# Recognition of a Bet v I family protein by a nanobody

The target is a Bet v I/Major latex protein domain-containing protein from Pentapetalae, possibly a single domain of it. Its site combines the N-terminal strand, an internal strand and the C-terminal helix.

Target sequence: MALAIQSTEISGDGGAGTISQINFAEGSQVKFIKNRVDELDEKNFWFKYSLIEGDGMMDKLENITYEVKLESTADGGSINKMTSTYHTKGDFVLTEEEIRAGKEKVLAMYKVGEAYLLQNPDAYA

Starting nanobody: QVQLQESGGGLEQPGGSLRLSCATSGVSFSRADLGWYRQAPGKQRELVATFLLPDMVLYADFVEGRFTISRDNAKNTVYLQMNGLRPEDTAVYYCHAERFIDDDDELRDYWGQGTQVTVSS

Co-folded model of the target and the binder:
Amino acid sequence: MALAIQSTEISGDGGAGTISQINFAEGSQVKFIKNRVDELDEKNFWFKYSLIEGDGMMDKLENITYEVKLESTADGGSINKMTSTYHTKGDFVLTEEEIRAGKEKVLAMYKVGEAYLLQNPDAYA
Amino acid sequence: QVQLQESGGGLEQPGGSLRLSCATSGVSFSRADLGWYRQAPGKQRELVATFLLPDMVLYADFVEGRFTISRDNAKNTVYLQMNGLRPEDTAVYYCHAERFIDDDDELRDYWGQGTQVTVSS
Repeated sequence: MALAIQSTEISGDGGAGTISQINFAEGSQVKFIKNRVDELDEKNFWFKYSLIEGDGMMDKLENITYEVKLESTADGGSINKMTSTYHTKGDFVLTEEEIRAGKEKVLAMYKVGEAYLLQNPDAYA
Repeated sequence: QVQLQESGGGLEQPGGSLRLSCATSGVSFSRADLGWYRQAPGKQRELVATFLLPDMVLYADFVEGRFTISRDNAKNTVYLQMNGLRPEDTAVYYCHAERFIDDDDELRDYWGQGTQVTVSS
């Protein structure tokens, strides 16, 4: 299944408070996602952002917050130390099976956000 | 240890085609997102196309249907077929792998050395 980005709408300067909406082409399983930059510390390669809207979220979720620390490795790679926090709507509780079944989609949506929201810290090294 | 080796870059005319290859070792295609990024001089590295587990593919907006990502599991190789090349596609193209470390809050990223694609203006 292919997701083709059709357009990106950005409100803000890339720092905290920036809202980014990524729209996908007609026929995609996901129509759009919307992210907000919560905090950015470029000096320490640390950032926090939230998936606040989009078809990629599980129906019970209000948002997902990602906190990320990037570290370089000796073999030319990097480590993303990422913590995700799921914020449910109202009194909803996610079952263990729901979390497991949704994990890959949550990671995929993180990857889309990473590609378009967050500067690659390696560009300043 | 994960290793990624790109090949297939070169010089091409506008409207031409190139096929990039990324030979991989130490990475399981069932446990990693594999794809292509590019970086032109003076610009930030940007996504071109990537597999997203379990069964999705993501393309950047500038691709506009011109590029196709594919893979051959038997050869442990990921490809980028680039058609309709434009001068704006001139960049170093990097193979990229990102895998989830089991039961940890860590995703590991690996990059190849890059292969130069130059499209004459």

Numbering is sequential along each chain, without an antibody scheme. The binder's CDR2 loop pairs with the backbone of target Met1, Leu3 and Ile5, while CDR3 pairs with target Ser78, Asn80 and Met82. Both loops also meet the helix.

However plausible, the structures and binding effects here are predictions, not measurements. Each mutant is made from and compared with the incumbent, the best binder so far.

## 1. Positions 56, 57 and 106

Changing Met56 to Tyr and Val57 to Leu in CDR2, with Glu106 to Tyr in CDR3, is predicted to improve binding. Tyr56 keeps target Leu3 and adds Ala108, while Tyr106 keeps target Ile79 and adds Lys81. Binder Arg108 gains a salt bridge to target Asp75. Broader aromatic packing plausibly helps, and this mutant becomes the incumbent.

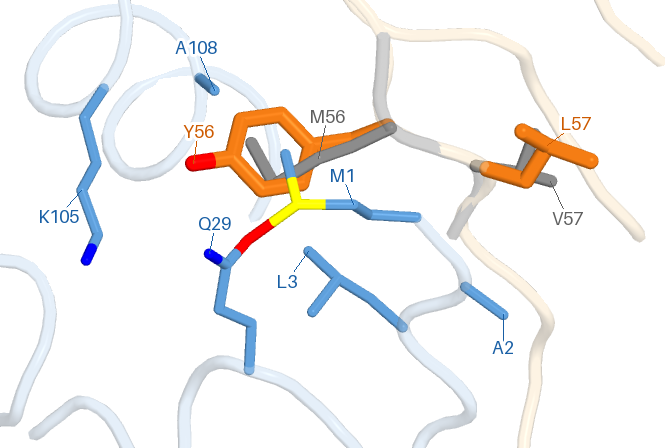
Met56 to Tyr and Val57 to Leu (old side chains gray, new orange) beside target Met1, Leu3 and Ala108 (blue). Dashes in these pictures mark polar contacts in a single prediction; the description keeps to bonds found in a majority of the models.

## 2. Positions 58, 98 and 107

Leu58 to Trp in CDR2, with Glu98 to Arg and Leu107 to Tyr in CDR3, is predicted to impair binding. Arg98 bridges to target Glu114 instead of Lys111, and Tyr107 adds contacts. However, the pose shifts: Trp58 leaves target Leu3 and Val112, and binder Tyr59 loses its backbone pairing. These losses apparently outweigh the gains.

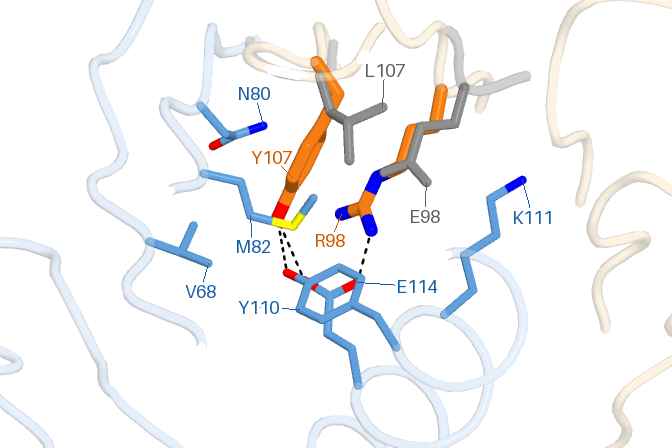
Leu107 to Tyr and Glu98 to Arg beside target Asn80, Tyr110, Lys111 and Glu114.

## 3. Positions 33 and 59

Together, Asp33 to Asn in CDR1 and Tyr59 to Thr in CDR2 are predicted to improve binding. Asn33 gives up a salt bridge to target Lys111. Thr59 loses packing against target Ala4 but preserves the backbone pairing, and binder Ile101 now meets target Ile79. Threonine's preference for strands may contribute. Both edits are kept.

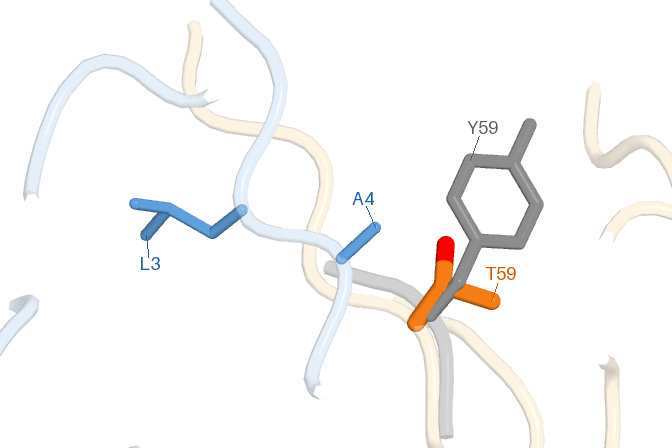
Tyr59 to Thr beside target Leu3 and Ala4.

## 4. Positions 56, 57 and 106

Tyr56 to Arg, Leu57 to Pro and Tyr106 to Arg are predicted to impair binding severely. Arg56 keeps target Leu3 but loses Met1, Lys105 and Ala108, whereas Arg106 retains its neighbours. Binder residues 55 and 57 lose their backbone bonds to target Met1. Proline, lacking an amide hydrogen, probably disrupts this pairing.

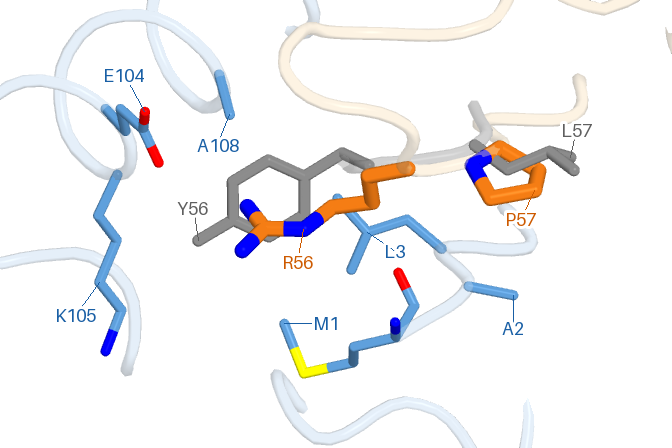
Tyr56 to Arg and Leu57 to Pro near target Met1, Leu3, Lys105 and Ala108.

## 5. Positions 57 and 110

With Leu57 to Ala and, in CDR3, Tyr110 to Val, predicted binding is essentially unchanged. Ala57 retains the backbone bonds to target Met1 and Leu3, and either residue at binder position 110 only grazes target Asp75. Large side chains seem unnecessary here. The incumbent stays.

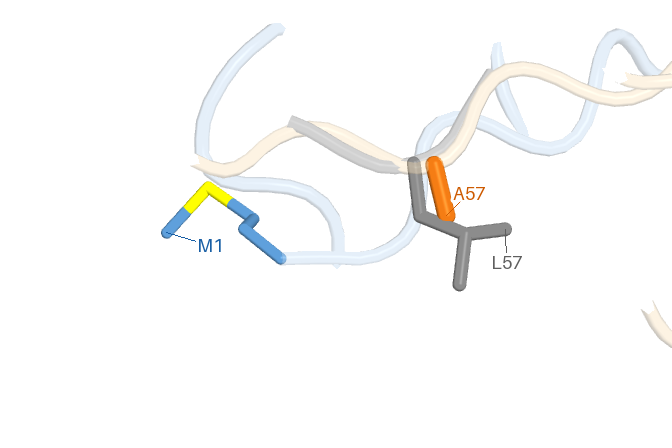
Leu57 to Ala beside target Met1.

## 6. Positions 101 and 108

The CDR3 edits Ile101 to Val and Arg108 to Trp are predicted to impair binding. The shorter Val101 loses target Ile79. Trp108 still lies against target Thr73 and Ile79 but cannot form the salt bridge to Asp75. Either loss could be responsible.

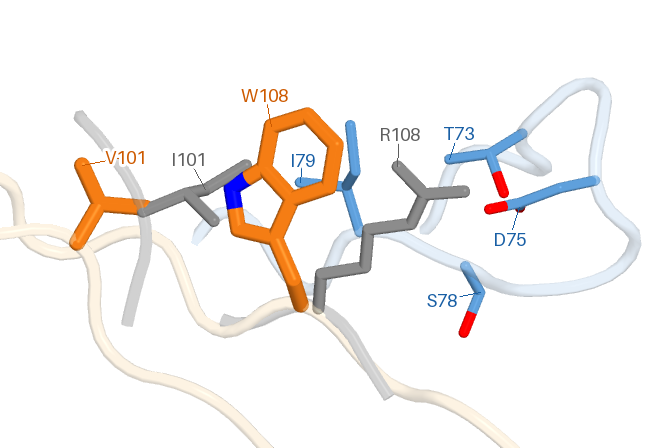
Arg108 to Trp and Ile101 to Val near target Thr73, Asp75 and Ile79.

## 7. Positions 54, 55 and 58

In CDR2, Pro54 to His, Asp55 to Tyr and Leu58 to Met are predicted to impair binding greatly. In the incumbent, Pro54 meets target Glu104, Asp55 bonds to target Met1, and Leu58 nestles among target Leu3, Ile5 and Val112. The mutant cannot be placed reliably, so its contacts offer no explanation.

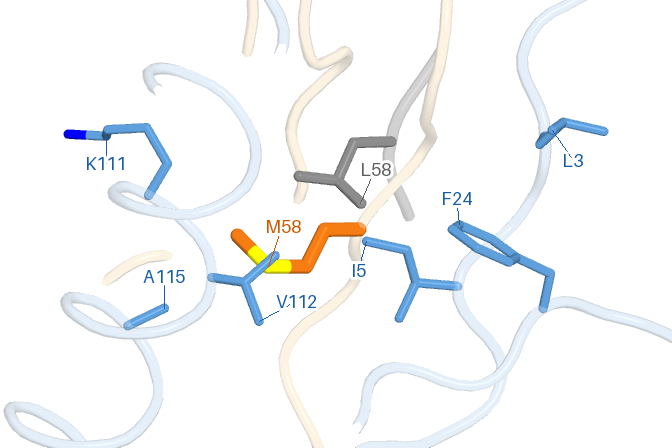
Leu58 to Met with target Leu3, Ile5 and Val112.

## 8. Positions 33, 108 and 109

Combining Asn33 to Val, Arg108 to Ser and Asp109 to Trp is predicted to impair binding sharply. Binder position 33 remains peripheral. Ser108 forfeits the bridge to target Asp75 and the nearby packing. Trp109 gains packing around target Ser78 and Asn80 but loses side-chain hydrogen bonding, so bulk seems a poor substitute for these polar contacts.

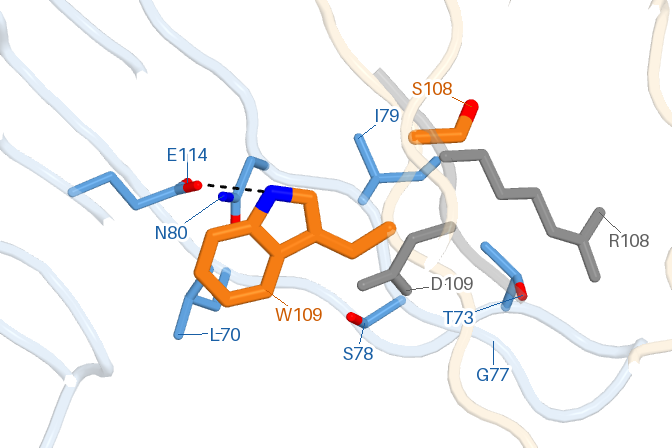
Asp109 to Trp and Arg108 to Ser near target Ser78, Ile79, Asn80 and Glu114.

## 9. Positions 53 and 101

Leu53 to Met in CDR2, paired with Ile101 to Val, is predicted to impair binding. Met53, like leucine, only brushes target Glu104 and Ala108. Val101 again loses target Ile79, making it the likelier cause, though it is not tested alone.

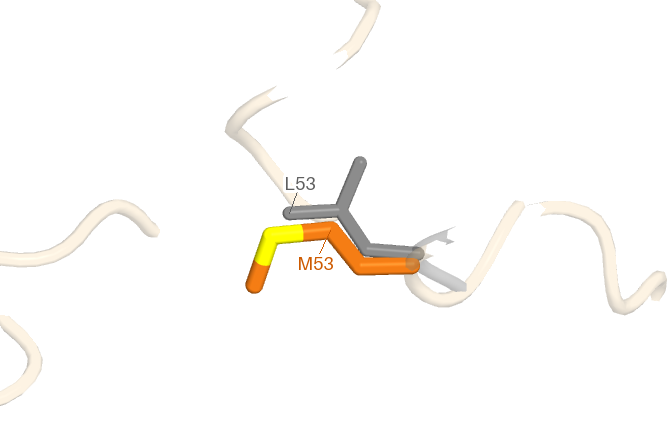
Leu53 to Met, with no target residue near enough to draw.

## 10. Positions 108 and 110

Changing Arg108 to Leu and Tyr110 to Glu is predicted to impair binding. Leu108 keeps target Ile79 but loses Thr73 and Asp75, while Glu110 brings a negative charge near that aspartate. Replacing attraction with repulsion is a plausible cause.

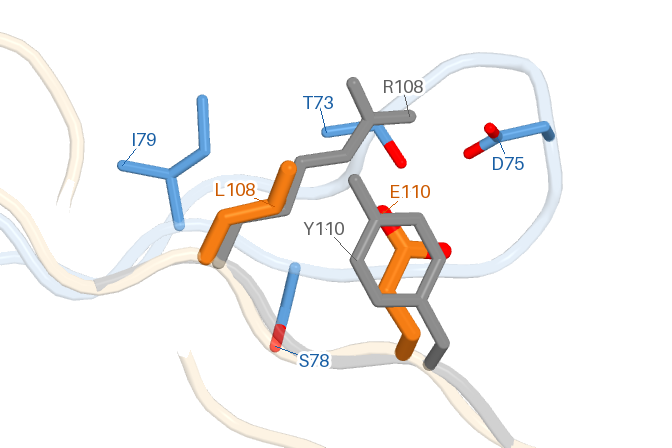
Arg108 to Leu and Tyr110 to Glu near target Thr73, Asp75 and Ile79.

## 11. Positions 106 and 109

In CDR3, Tyr106 to Trp and Asp109 to Asn are predicted to improve binding. Trp106 rests on target Lys81, giving up Ile79. Asn109 stays paired with target Ser78 and adds a hydrogen bond to Asn80. A neutral amide, able to donate and accept hydrogen bonds, may suit this polar patch. This mutant becomes the incumbent.

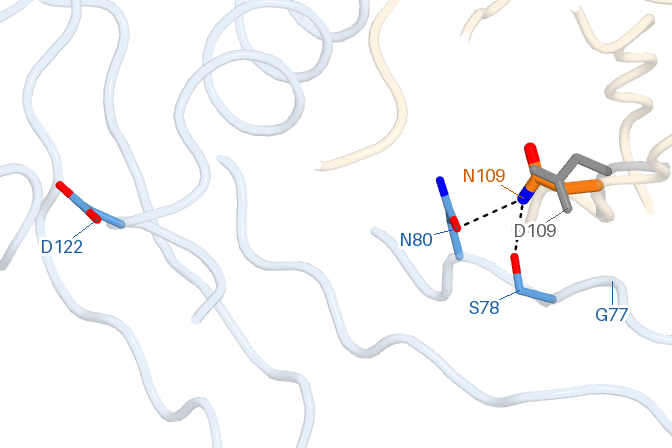
Asp109 to Asn beside target Ser78 and Asn80.

## 12. Positions 33, 54 and 108

Asn33 to Gln, Pro54 to Asn and Arg108 to Asn are predicted to impair binding severely. Gln33 makes no lasting contact. Asn54 gains a hydrogen bond to target Glu104, but binder Asp55 releases target Met1, and Asn108 loses the bridge to target Asp75. Disturbing both loops may explain the large effect.

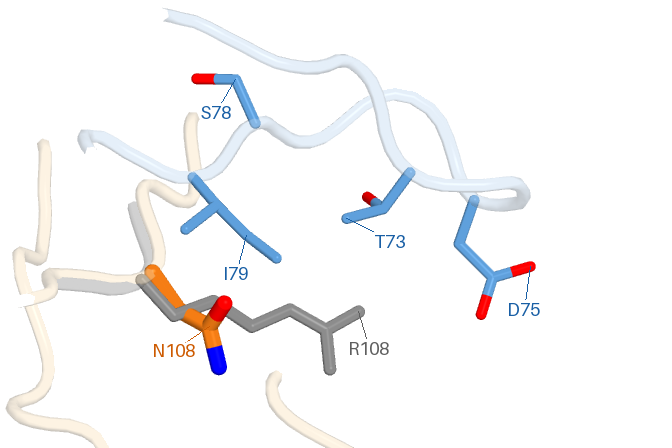
Arg108 to Asn near target Thr73, Asp75 and Ile79.

## 13. Positions 56, 58 and 59

The CDR2 edits Tyr56 to Leu, Leu58 to Asp and Thr59 to Arg are predicted to impair binding greatly. All three positions disengage, the pose shifts, and binder Leu57 loses its backbone pairing. A carboxylate is probably ill suited to the hydrophobic patch of target Leu3, Ile5 and Val112.

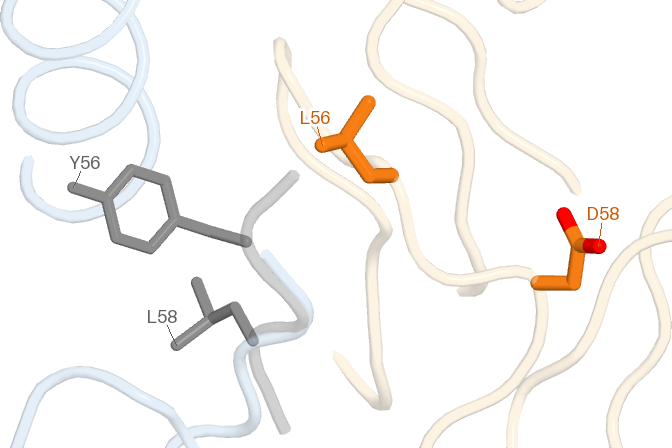
Tyr56 to Leu and Leu58 to Asp, with the old binder overlaid on the new pose and no target residue near enough to draw.

## 14. Positions 105 and 108

Asp105 to Ala with Arg108 to Asn, both in CDR3, is predicted to impair binding. Ala105 trades a salt bridge to target Lys103 for packing against Met82. Asn108 again loses target Asp75 and Thr73, consistent with a need for arginine's charge and reach.

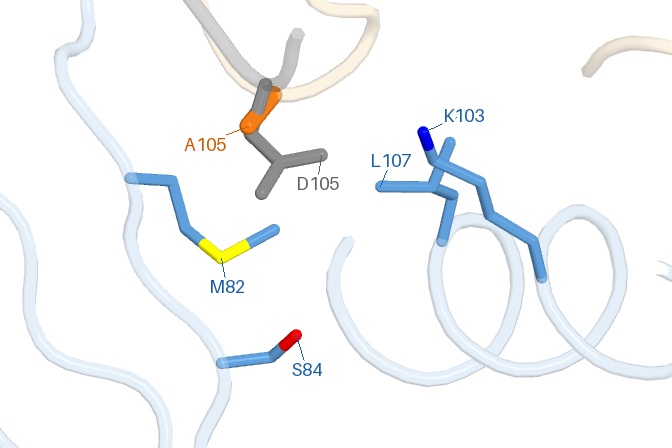
Asp105 to Ala near target Met82 and Lys103.

## 15. Positions 98 and 107

Together, Glu98 to Asn and Leu107 to Ile are predicted to impair binding. Ile107 preserves the backbone bond to target Asn80. The shorter, neutral Asn98 loses its packing and salt bridge with target Lys111, which may be the main cost.

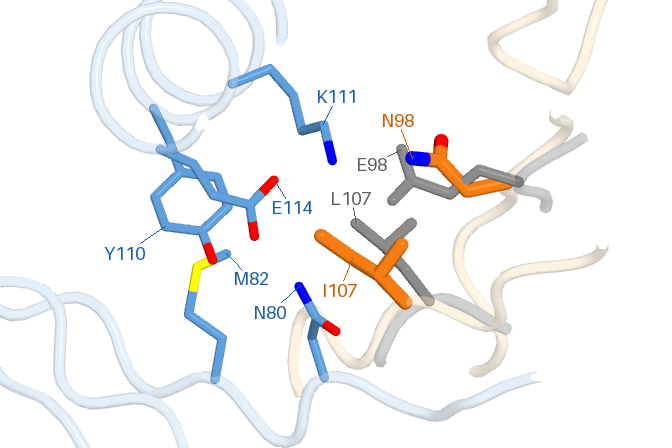
Leu107 to Ile and Glu98 to Asn near target Asn80, Lys111 and Glu114.

## 16. Positions 101 and 106

Ile101 to Val and Trp106 to Ile are predicted to impair binding. Val101 loses target Ile79, and Ile106 loses target Lys81. The smaller side chains cover less of the strand, and a regained backbone bond from binder Asp105 to target Met82 apparently cannot compensate.

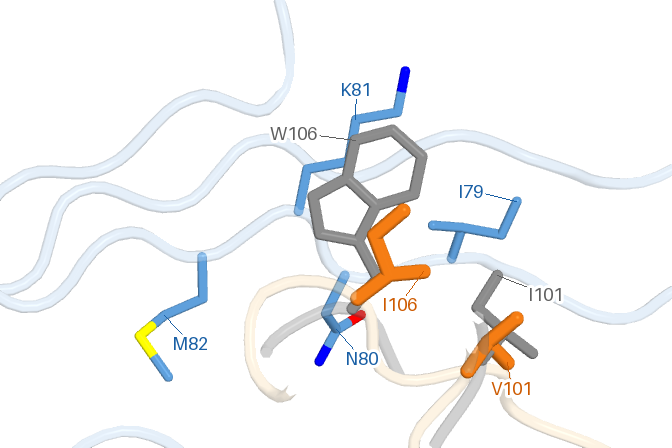
Trp106 to Ile and Ile101 to Val beside target Ile79 and Lys81.

## 17. Positions 54, 105 and 107

Pro54 to Gly, Asp105 to Asn and Leu107 to Ser are predicted to improve binding. Gly54 largely releases target Glu104, which binder Tyr56 now contacts. Asn105 exchanges the bridge to target Lys103 for packing against Met82, and Ser107 keeps the backbone bond to target Asn80. Binder Ile101 loses target Ile79, so that contact appears dispensable here. No single contact clearly explains the gain, and all three edits are kept.

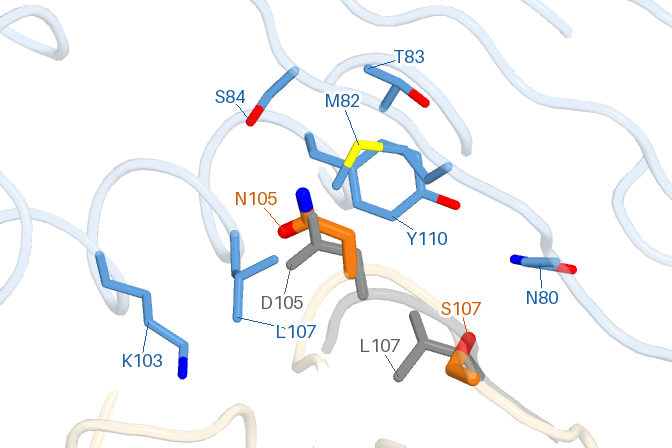
Asp105 to Asn and Leu107 to Ser near target Asn80, Met82 and Lys103.

## What the target asks of a binder

Mutant 17 is the best overall and is predicted to bind far better than the starting nanobody. It carries Asn33, Gly54, Tyr56, Leu57, Thr59, Asn105, Trp106, Ser107 and Asn109.

Final sequence: QVQLQESGGGLEQPGGSLRLSCATSGVSFSRANLGWYRQAPGKQRELVATFLLGDYLLTADFVEGRFTISRDNAKNTVYLQMNGLRPEDTAVYYCHAERFIDDDNWSRNYWGQGTQVTVSS

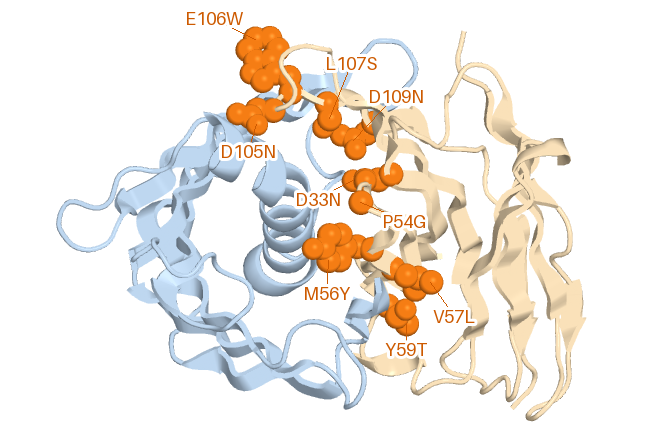
The final complex, with the target pale blue, the binder pale orange and side chains that differ from the start as orange spheres.

Because the edits come in groups, individual preferences are inferences. The predictions favor backbone pairing with both target strands, through binder positions 55, 57 and 59 in CDR2 and 107 and 109 in CDR3. Small side chains suffice at 57 and 107. They also favor aromatics at binder positions 56 and 106, leucine at 58 against the hydrophobic patch, an amide at 109, and salt bridges from binder Glu98 and Arg108 to target Lys111 and Asp75, respectively.

In the binder, they disfavor proline at 57, extra bulk or charge at 58, valine at 101, replacement of Arg108, and new packing gained at the expense of strand pairing.